Side-chain swaps in a nanobody against a GntR family transcriptional regulator

A helical tyrosine, the first of an adjacent pair, is the landmark of this site on a GntR family transcriptional regulator. The binder facing it is a nanobody (VHH). All structures and changes in binding described here come from computation, not experiment.

Target sequence: MKPILDETKPIFLQIKEQLEDSIISGSIKTGERVPSTNEFASYYKINPATAAKGINELVDESILYKRRGVGMFVTEDAKQILIEKRRQSFYKNYLLPLKNEAEKLQISQEELKEMVERLEQDDEN

Starting nanobody: QLQLVESGGGLVQAGGSMRLSCAASRNVANDVVGWHRQAPGKQRELVAKIFLELPEYADSVKGRFTISRDNTKNTVYLQMNSLKVEDTAVYYCAALDLGTKEEYWGQGTQVTVSS

Predicted complex (target, then binder):
Amino acid sequence: MKPILDETKPIFLQIKEQLEDSIISGSIKTGERVPSTNEFASYYKINPATAAKGINELVDESILYKRRGVGMFVTEDAKQILIEKRRQSFYKNYLLPLKNEAEKLQISQEELKEMVERLEQDDEN
Amino acid sequence: QLQLVESGGGLVQAGGSMRLSCAASRNVANDVVGWHRQAPGKQRELVAKIFLELPEYADSVKGRFTISRDNTKNTVYLQMNSLKVEDTAVYYCAALDLGTKEEYWGQGTQVTVSS
Repeated sequence: MKPILDETKPIFLQIKEQLEDSIISGSIKTGERVPSTNEFASYYKINPATAAKGINELVDESILYKRRGVGMFVTEDAKQILIEKRRQSFYKNYLLPLKNEAEKLQISQEELKEMVERLEQDDEN
Repeated sequence: QLQLVESGGGLVQAGGSMRLSCAASRNVANDVVGWHRQAPGKQRELVAKIFLELPEYADSVKGRFTISRDNTKNTVYLQMNSLKVEDTAVYYCAALDLGTKEEYWGQGTQVTVSS
């Protein structure tokens, strides 16, 4: 069983992002246990230290907390913290590149607004 | 210690759709959960699996099948679209506990695709 990791990105970051995505999506809820360092290492066939780095960063960021002898658990504020972090980076990661490309293509601000409106009409919530 | 119960199987015409459900007796959010199938006279094969948010599919079902889960209900789903006669098989839900390395299997549900 060989799981897929992007070899162009640090492995620890992918594990971190996988956990973040699961928390944001609600797949893992507040107070629930997450896979341990050893479980991640077993699944991905990687060095446990690499898995530990990703998980420990989430502990340092108050996304996870450790219960000694039991495992790692999602903090009460984890989802809120992660959503706010992504909202703060949303402009830089998505809007700024969009704006820069629109300028190259001579797409006006008004045209861009119209494109966003068309996207909402096509989106199924 | 983990029980898996499949449901949703039955008879469907080729080109149709069907959704299988796998209800787990405990939270399986940290497990590798998947669907396997065994057609008459063939070896059991992995169809789809999911770990956290990452699904994987057999080549024969990519684009037609979608695995998903609802951890509030401890349930994993297999949405099967554009069904073919070749998809006729007994479908099994399976879970791998990564900590203990134990595998758990459901009883299976028959899916029959008629032309």

Numbering is sequential along each chain rather than by an antibody scheme, and residues belong to the binder unless marked as target. Each mutant is made from, and compared with, the best design so far, called the template.

(1) L98->N in CDR3 is predicted to be severely damaging. Leucine rests against target E39 and Y43, whereas the mutant cannot be placed reliably. The polar amide probably replaces that nonpolar packing poorly.

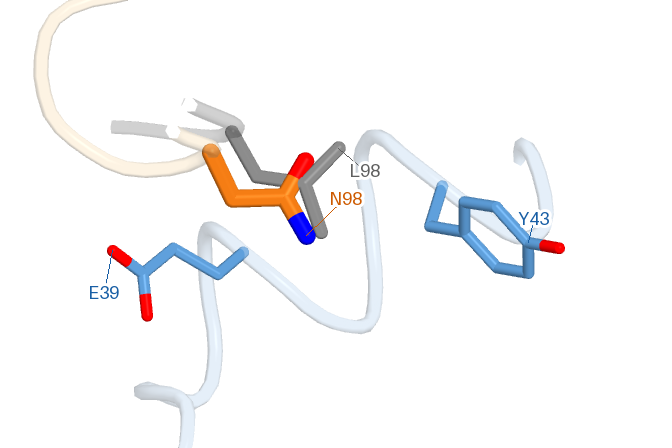
L98->N beside target E39 and Y43, with the old side chain gray, the new one orange and target residues blue. In every panel, a dashed line is a polar contact in that particular model; only those that persist from model to model count as bonds in the text.

(2) A29->G, L54->Q and E56->D together increase predicted affinity, and this mutant becomes the template. In CDR2, L54 only grazes the surface, while Q54 hydrogen-bonds to target Y44 and the target I4 backbone. D56 keeps its predecessor's bond to that backbone and adds packing against target M1 and P3. G29 makes no lasting contact. The added CDR2 contacts plausibly help, although no swap is isolated.

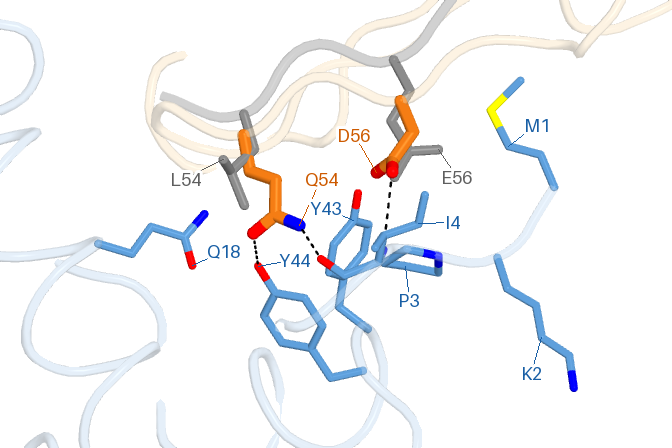
E56->D and L54->Q with target M1, P3, I4, Q18 and Y44.

(3) N30->T in CDR1 is expected to help and is carried forward. Asparagine bonds to the target R33 backbone and touches target V34 and P35. Threonine instead sits against target I28 and P35, a nonpolar patch that likely suits its methyl group. D97 also no longer lies near the like charge of target E39.

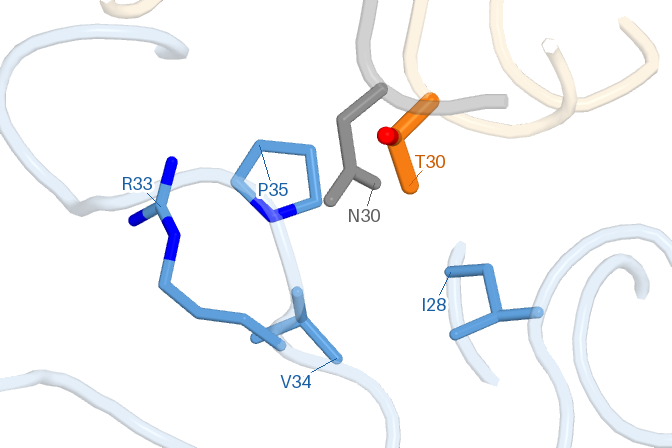
N30->T with target I28, R33, V34 and P35.

(4) A58->L leaves predicted affinity about level, so the template stays. Both side chains merely brush target M1, and the extra bulk finds nothing more to hold.

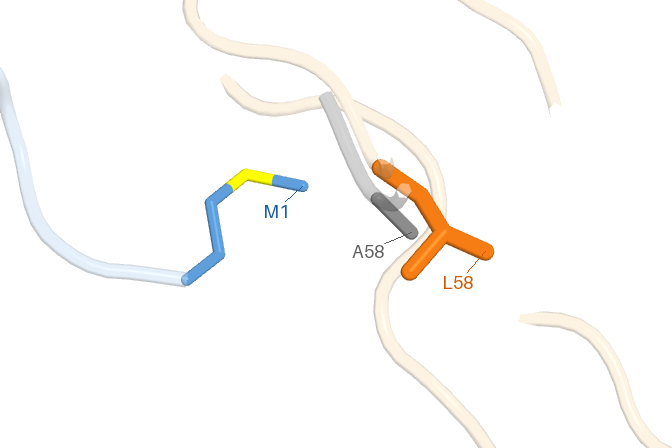
A58->L near target M1.

(5) With T30->I, L52->I and G99->Y, the nanobody is less likely to bind, by the model. I30 keeps threonine's partners and Y99 reaches target R33, but I52 lacks leucine's contacts with target S22 and I28. E53 also trades its hydrogen bonds with target S25 and S27 for bonding to target S22. The CDR2 losses may outweigh the gains.

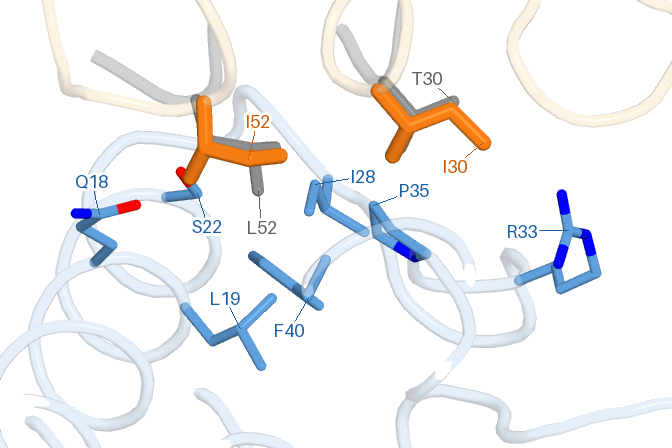
L52->I and T30->I with target Q18, S22, I28, P35 and F40.

(6) E53->T is predicted to be advantageous and enters the template. Glutamate touches target D21 and S22 and hydrogen-bonds to target S25 and S27, while threonine retains only the packing against target D21. Removing a negative charge beside that aspartate may be worth more than the lost bonds.

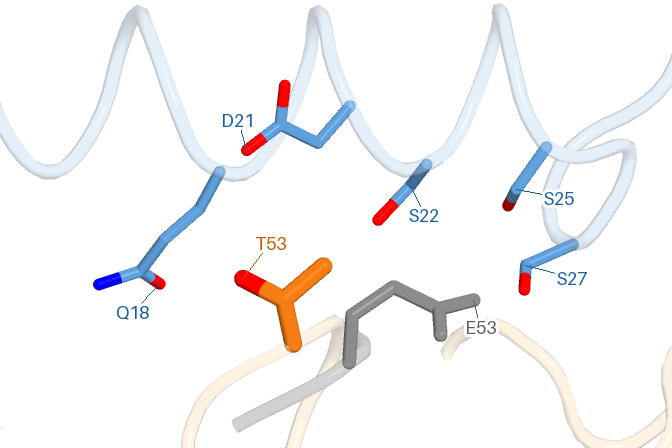
E53->T with target D21, S22, S25 and S27.

(7) T30->D, L52->T and D56->K are expected to hurt badly. T30 normally meets target I28 and P35, and L52 meets target Q18, L19 and F40, but the mutant has no dependable placement. Greater polarity against these largely nonpolar surfaces is one possible cause.

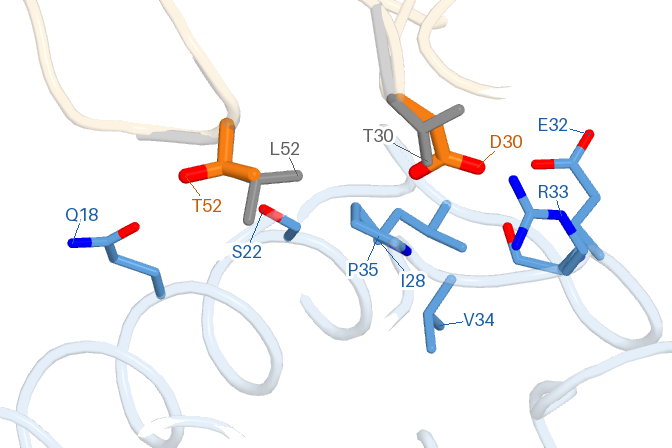
L52->T and T30->D, laid onto the template's pose, with target Q18, I28 and P35.

(8) Q54->L, D56->E and G99->S are predicted to be tolerated without benefit, and the template is unchanged. L54 exchanges a hydrogen bond to the target I4 backbone for packing against target I4 and Y44. E56 also leans on target I4, and S99 stays peripheral. The new packing may offset the lost bond.

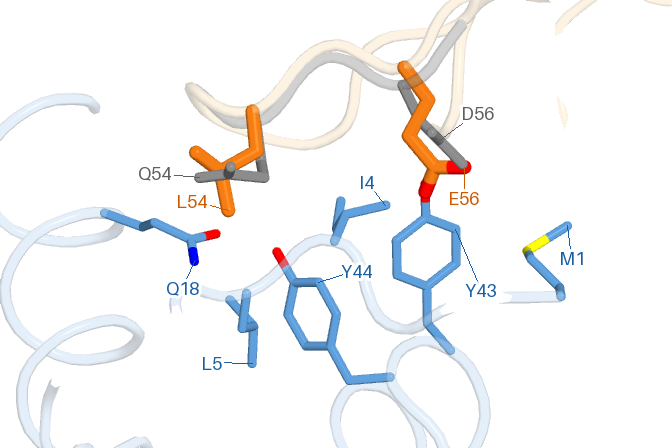
Q54->L and D56->E with target M1, I4, Q18 and Y44.

(9) For V28->T, P55->L and G99->S, predicted affinity increases, and all are kept. Positions 28 and 55 have no persistent target contact before or after, and S99 only skims target R33 and E39. Elsewhere, K49 gains a hydrogen bond to target Y43 and Q54 settles against target Y44. The swapped residues' own contacts do not explain the gain, which may be indirect.

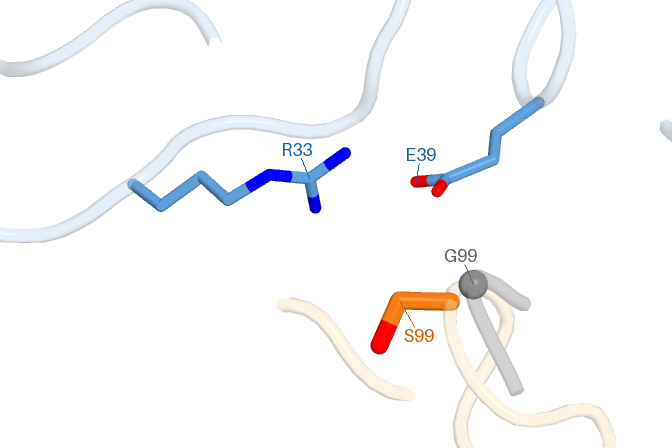
G99->S near target R33 and E39.

(10) F51->L, L52->M and Y57->I make binding much less likely, by the model. F51 spans target P35, F40, Y43 and Y44, whereas L51 reaches only target Y43. M52 keeps leucine's partners, and position 57 remains marginal. Loss of the ring from this aromatic cluster is the likeliest cause, though it is not tested alone.

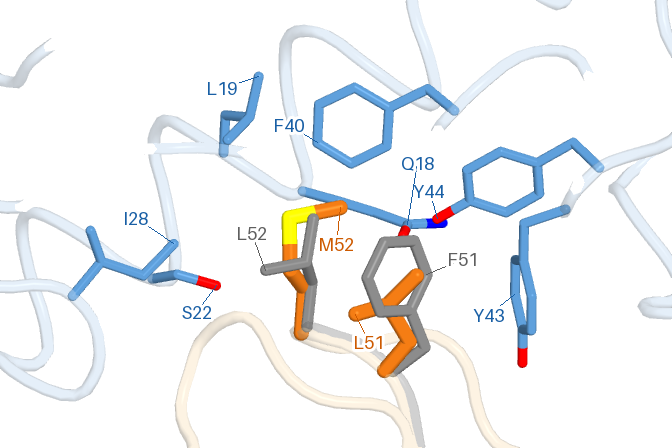
L52->M and F51->L with target L19, I28, F40, Y43 and Y44.

(11) The mutant combining T53->I, Q54->D and L98->Y shows a steep decrease in predicted affinity. In the template, Q54 hydrogen-bonds to target Q18 and the target I4 backbone, and L98 lies against target E39. No trustworthy complex emerges for the mutant, so contacts cannot apportion the loss.

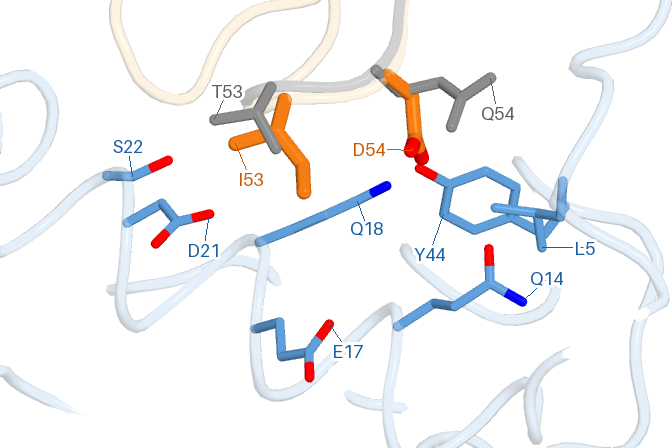
Q54->D and T53->I, laid onto the template's pose, with target E17, Q18, D21 and Y44.

(12) K49->W is predicted to be highly damaging. Lysine lies against target M1 and Y43, hydrogen-bonding to the methionine's backbone and to the tyrosine. The mutant finds no convincing fit, perhaps because a rigid indole cannot stand in for a flexible chain tipped with an amine.

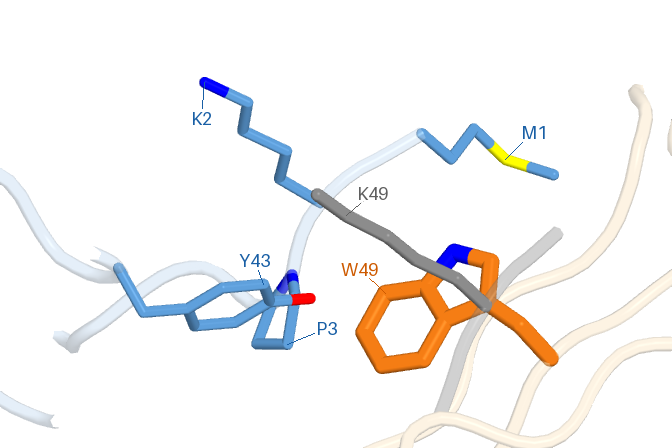
K49->W with target M1, K2, P3 and Y43.

(13) After T30->M, predicted affinity decreases sharply. Threonine's packing against target I28 and P35 disappears, and methionine finds no stable partner. N27 also loses its bond to the target S27 backbone. Nonpolar character alone seems insufficient here, and a compact shape probably matters.

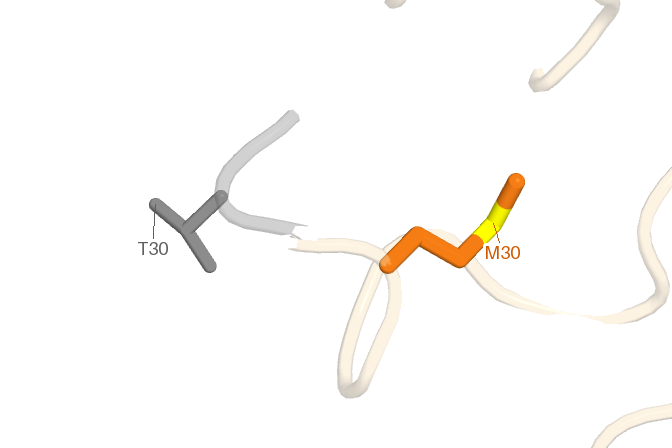
T30->M, with the old binder laid onto the new pose.

(14) Q54->K is expected to hurt. Lysine preserves the bond to the target I4 backbone and lies along target I4, L5 and Y44, but loses glutamine's bond to target Q18. Since leucine appears tolerated in mutant 8, the added charge may matter more than the missing bond.

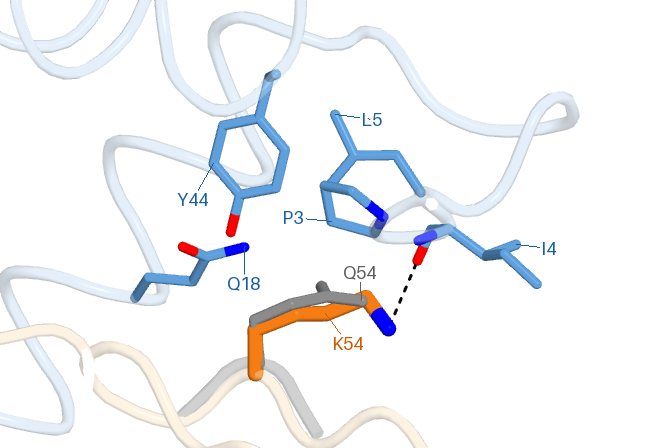
Q54->K with target I4, L5, Q18 and Y44.

(15) G29->L leaves the nanobody far less likely to bind, by the model. Glycine scarcely meets target S27, while leucine presses against target I28 and E32. T30 then loses target I28 and shifts toward target R33 and V34, and N27 loses its bond to the target S27 backbone. The new bulk apparently displaces its neighbors.

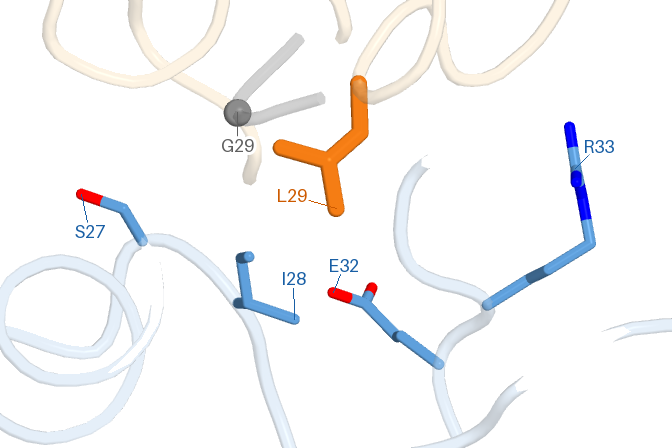
G29->L with target S27, I28, E32 and R33.

(16) K49->V causes a large decrease in predicted affinity, and no reliable arrangement is found. Valine is short and cannot supply lysine's hydrogen bonds to target M1 and Y43. Together with the tryptophan result, this suggests a need for lysine's reach and polar tip.

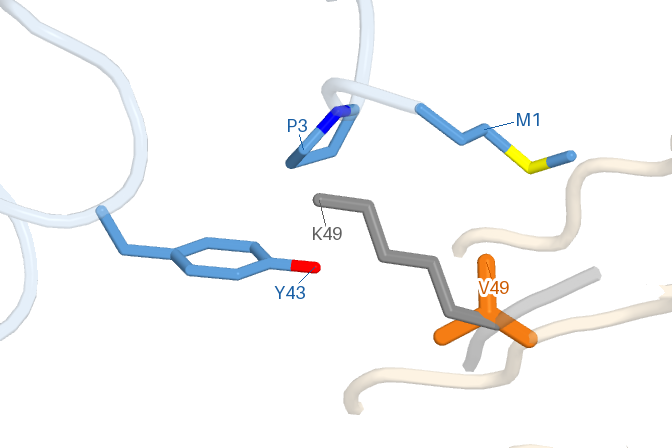
K49->V with target M1, P3 and Y43.

(17) N27->Y, G29->D and L52->Y are predicted to be very damaging. Y27 loses asparagine's hydrogen bonds to target E32 and the target S27 backbone and, like D29, only grazes target R33. Y52 leaves target Q18 and F40 for target R33, V34 and P35 as the binder shifts. The larger side chains may not fit the original orientation.

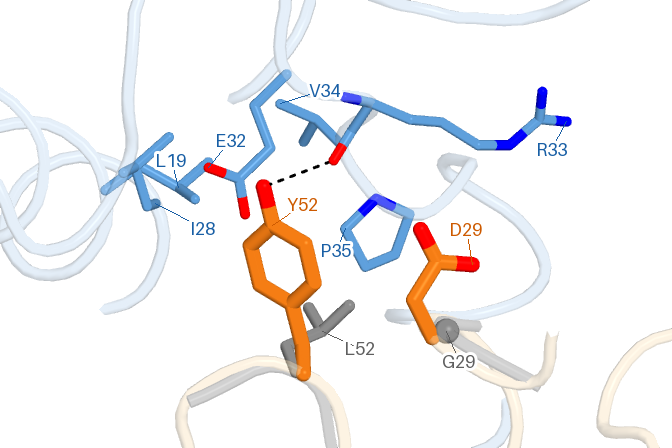
L52->Y and G29->D, with the old binder laid onto the new pose, beside target L19, I28, R33 and P35.

(18) Combining L52->I, T53->S and D56->N is expected to hurt greatly. I52 touches target I28 and P35 but gives up target Q18, L19 and F40. N56 loses aspartate's hold on target M1, P3 and I4, while position 53 stays marginal. Both mutants containing I52 fare poorly, hinting that branching near the backbone fits badly, although neither isolates it.

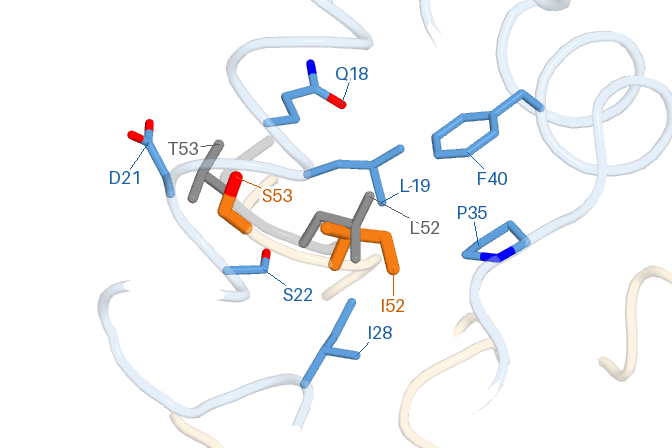
L52->I and T53->S with target Q18, L19, I28, P35 and F40.

(19) With F51->K, L52->Q and S99->K, predicted affinity decreases drastically. The mutant has no credible docked position. F51 and L52 normally cover the hydrophobic surface around target F40, where charged or polar replacements are probably costly to bury.

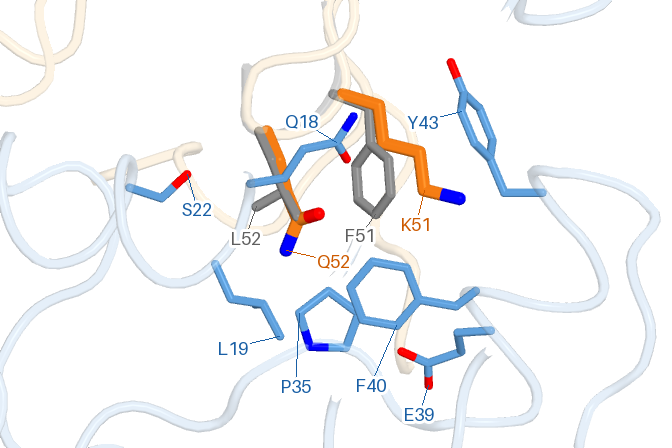
F51->K and L52->Q, laid onto the template's pose, with target L19, P35, F40 and Y43.

The best design is mutant 9, which the model makes far more likely to bind than the starting nanobody. It carries V28->T, A29->G, N30->T, E53->T, L54->Q, P55->L, E56->D and G99->S.

Final nanobody: QLQLVESGGGLVQAGGSMRLSCAASRNTGTDVVGWHRQAPGKQRELVAKIFLTQLDYADSVKGRFTISRDNTKNTVYLQMNSLKVEDTAVYYCAALDLSTKEEYWGQGTQVTVSS

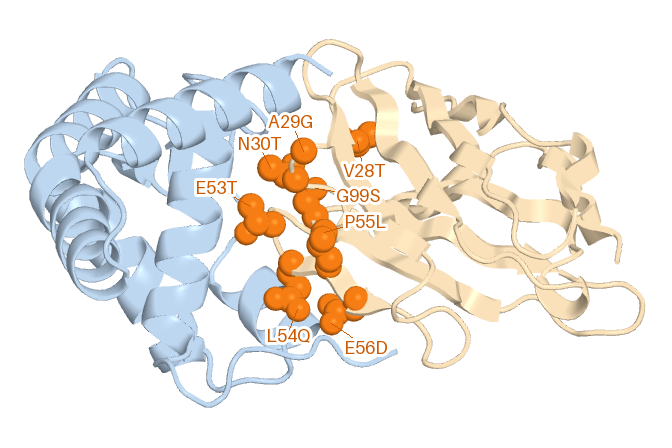
The final complex, with the target pale blue, the binder pale orange and side chains that differ from the start as orange spheres.

The predictions favor an interface centered on CDR2. Single swaps support lysine at 49, bridging target M1 and Y43, threonine over glutamate at 53, near target D21, and glutamine over lysine at 54, beside target I4, Q18 and Y44. Combined swaps suggest, less directly, an aromatic ring at 51 and leucine at 52 around target F40, and an acidic residue at 56 near the target's N terminus.

On the flanks, the predictions favor a minimal residue at 29, compact threonine at 30 against target I28 and P35, and leucine at 98 against target E39. They disfavor long side chains at 29 and 30, replacement of K49, and polar groups in place of the nonpolar ones at 51, 52 and 98. An added contact is not expected to help if it costs neighboring residues their fit.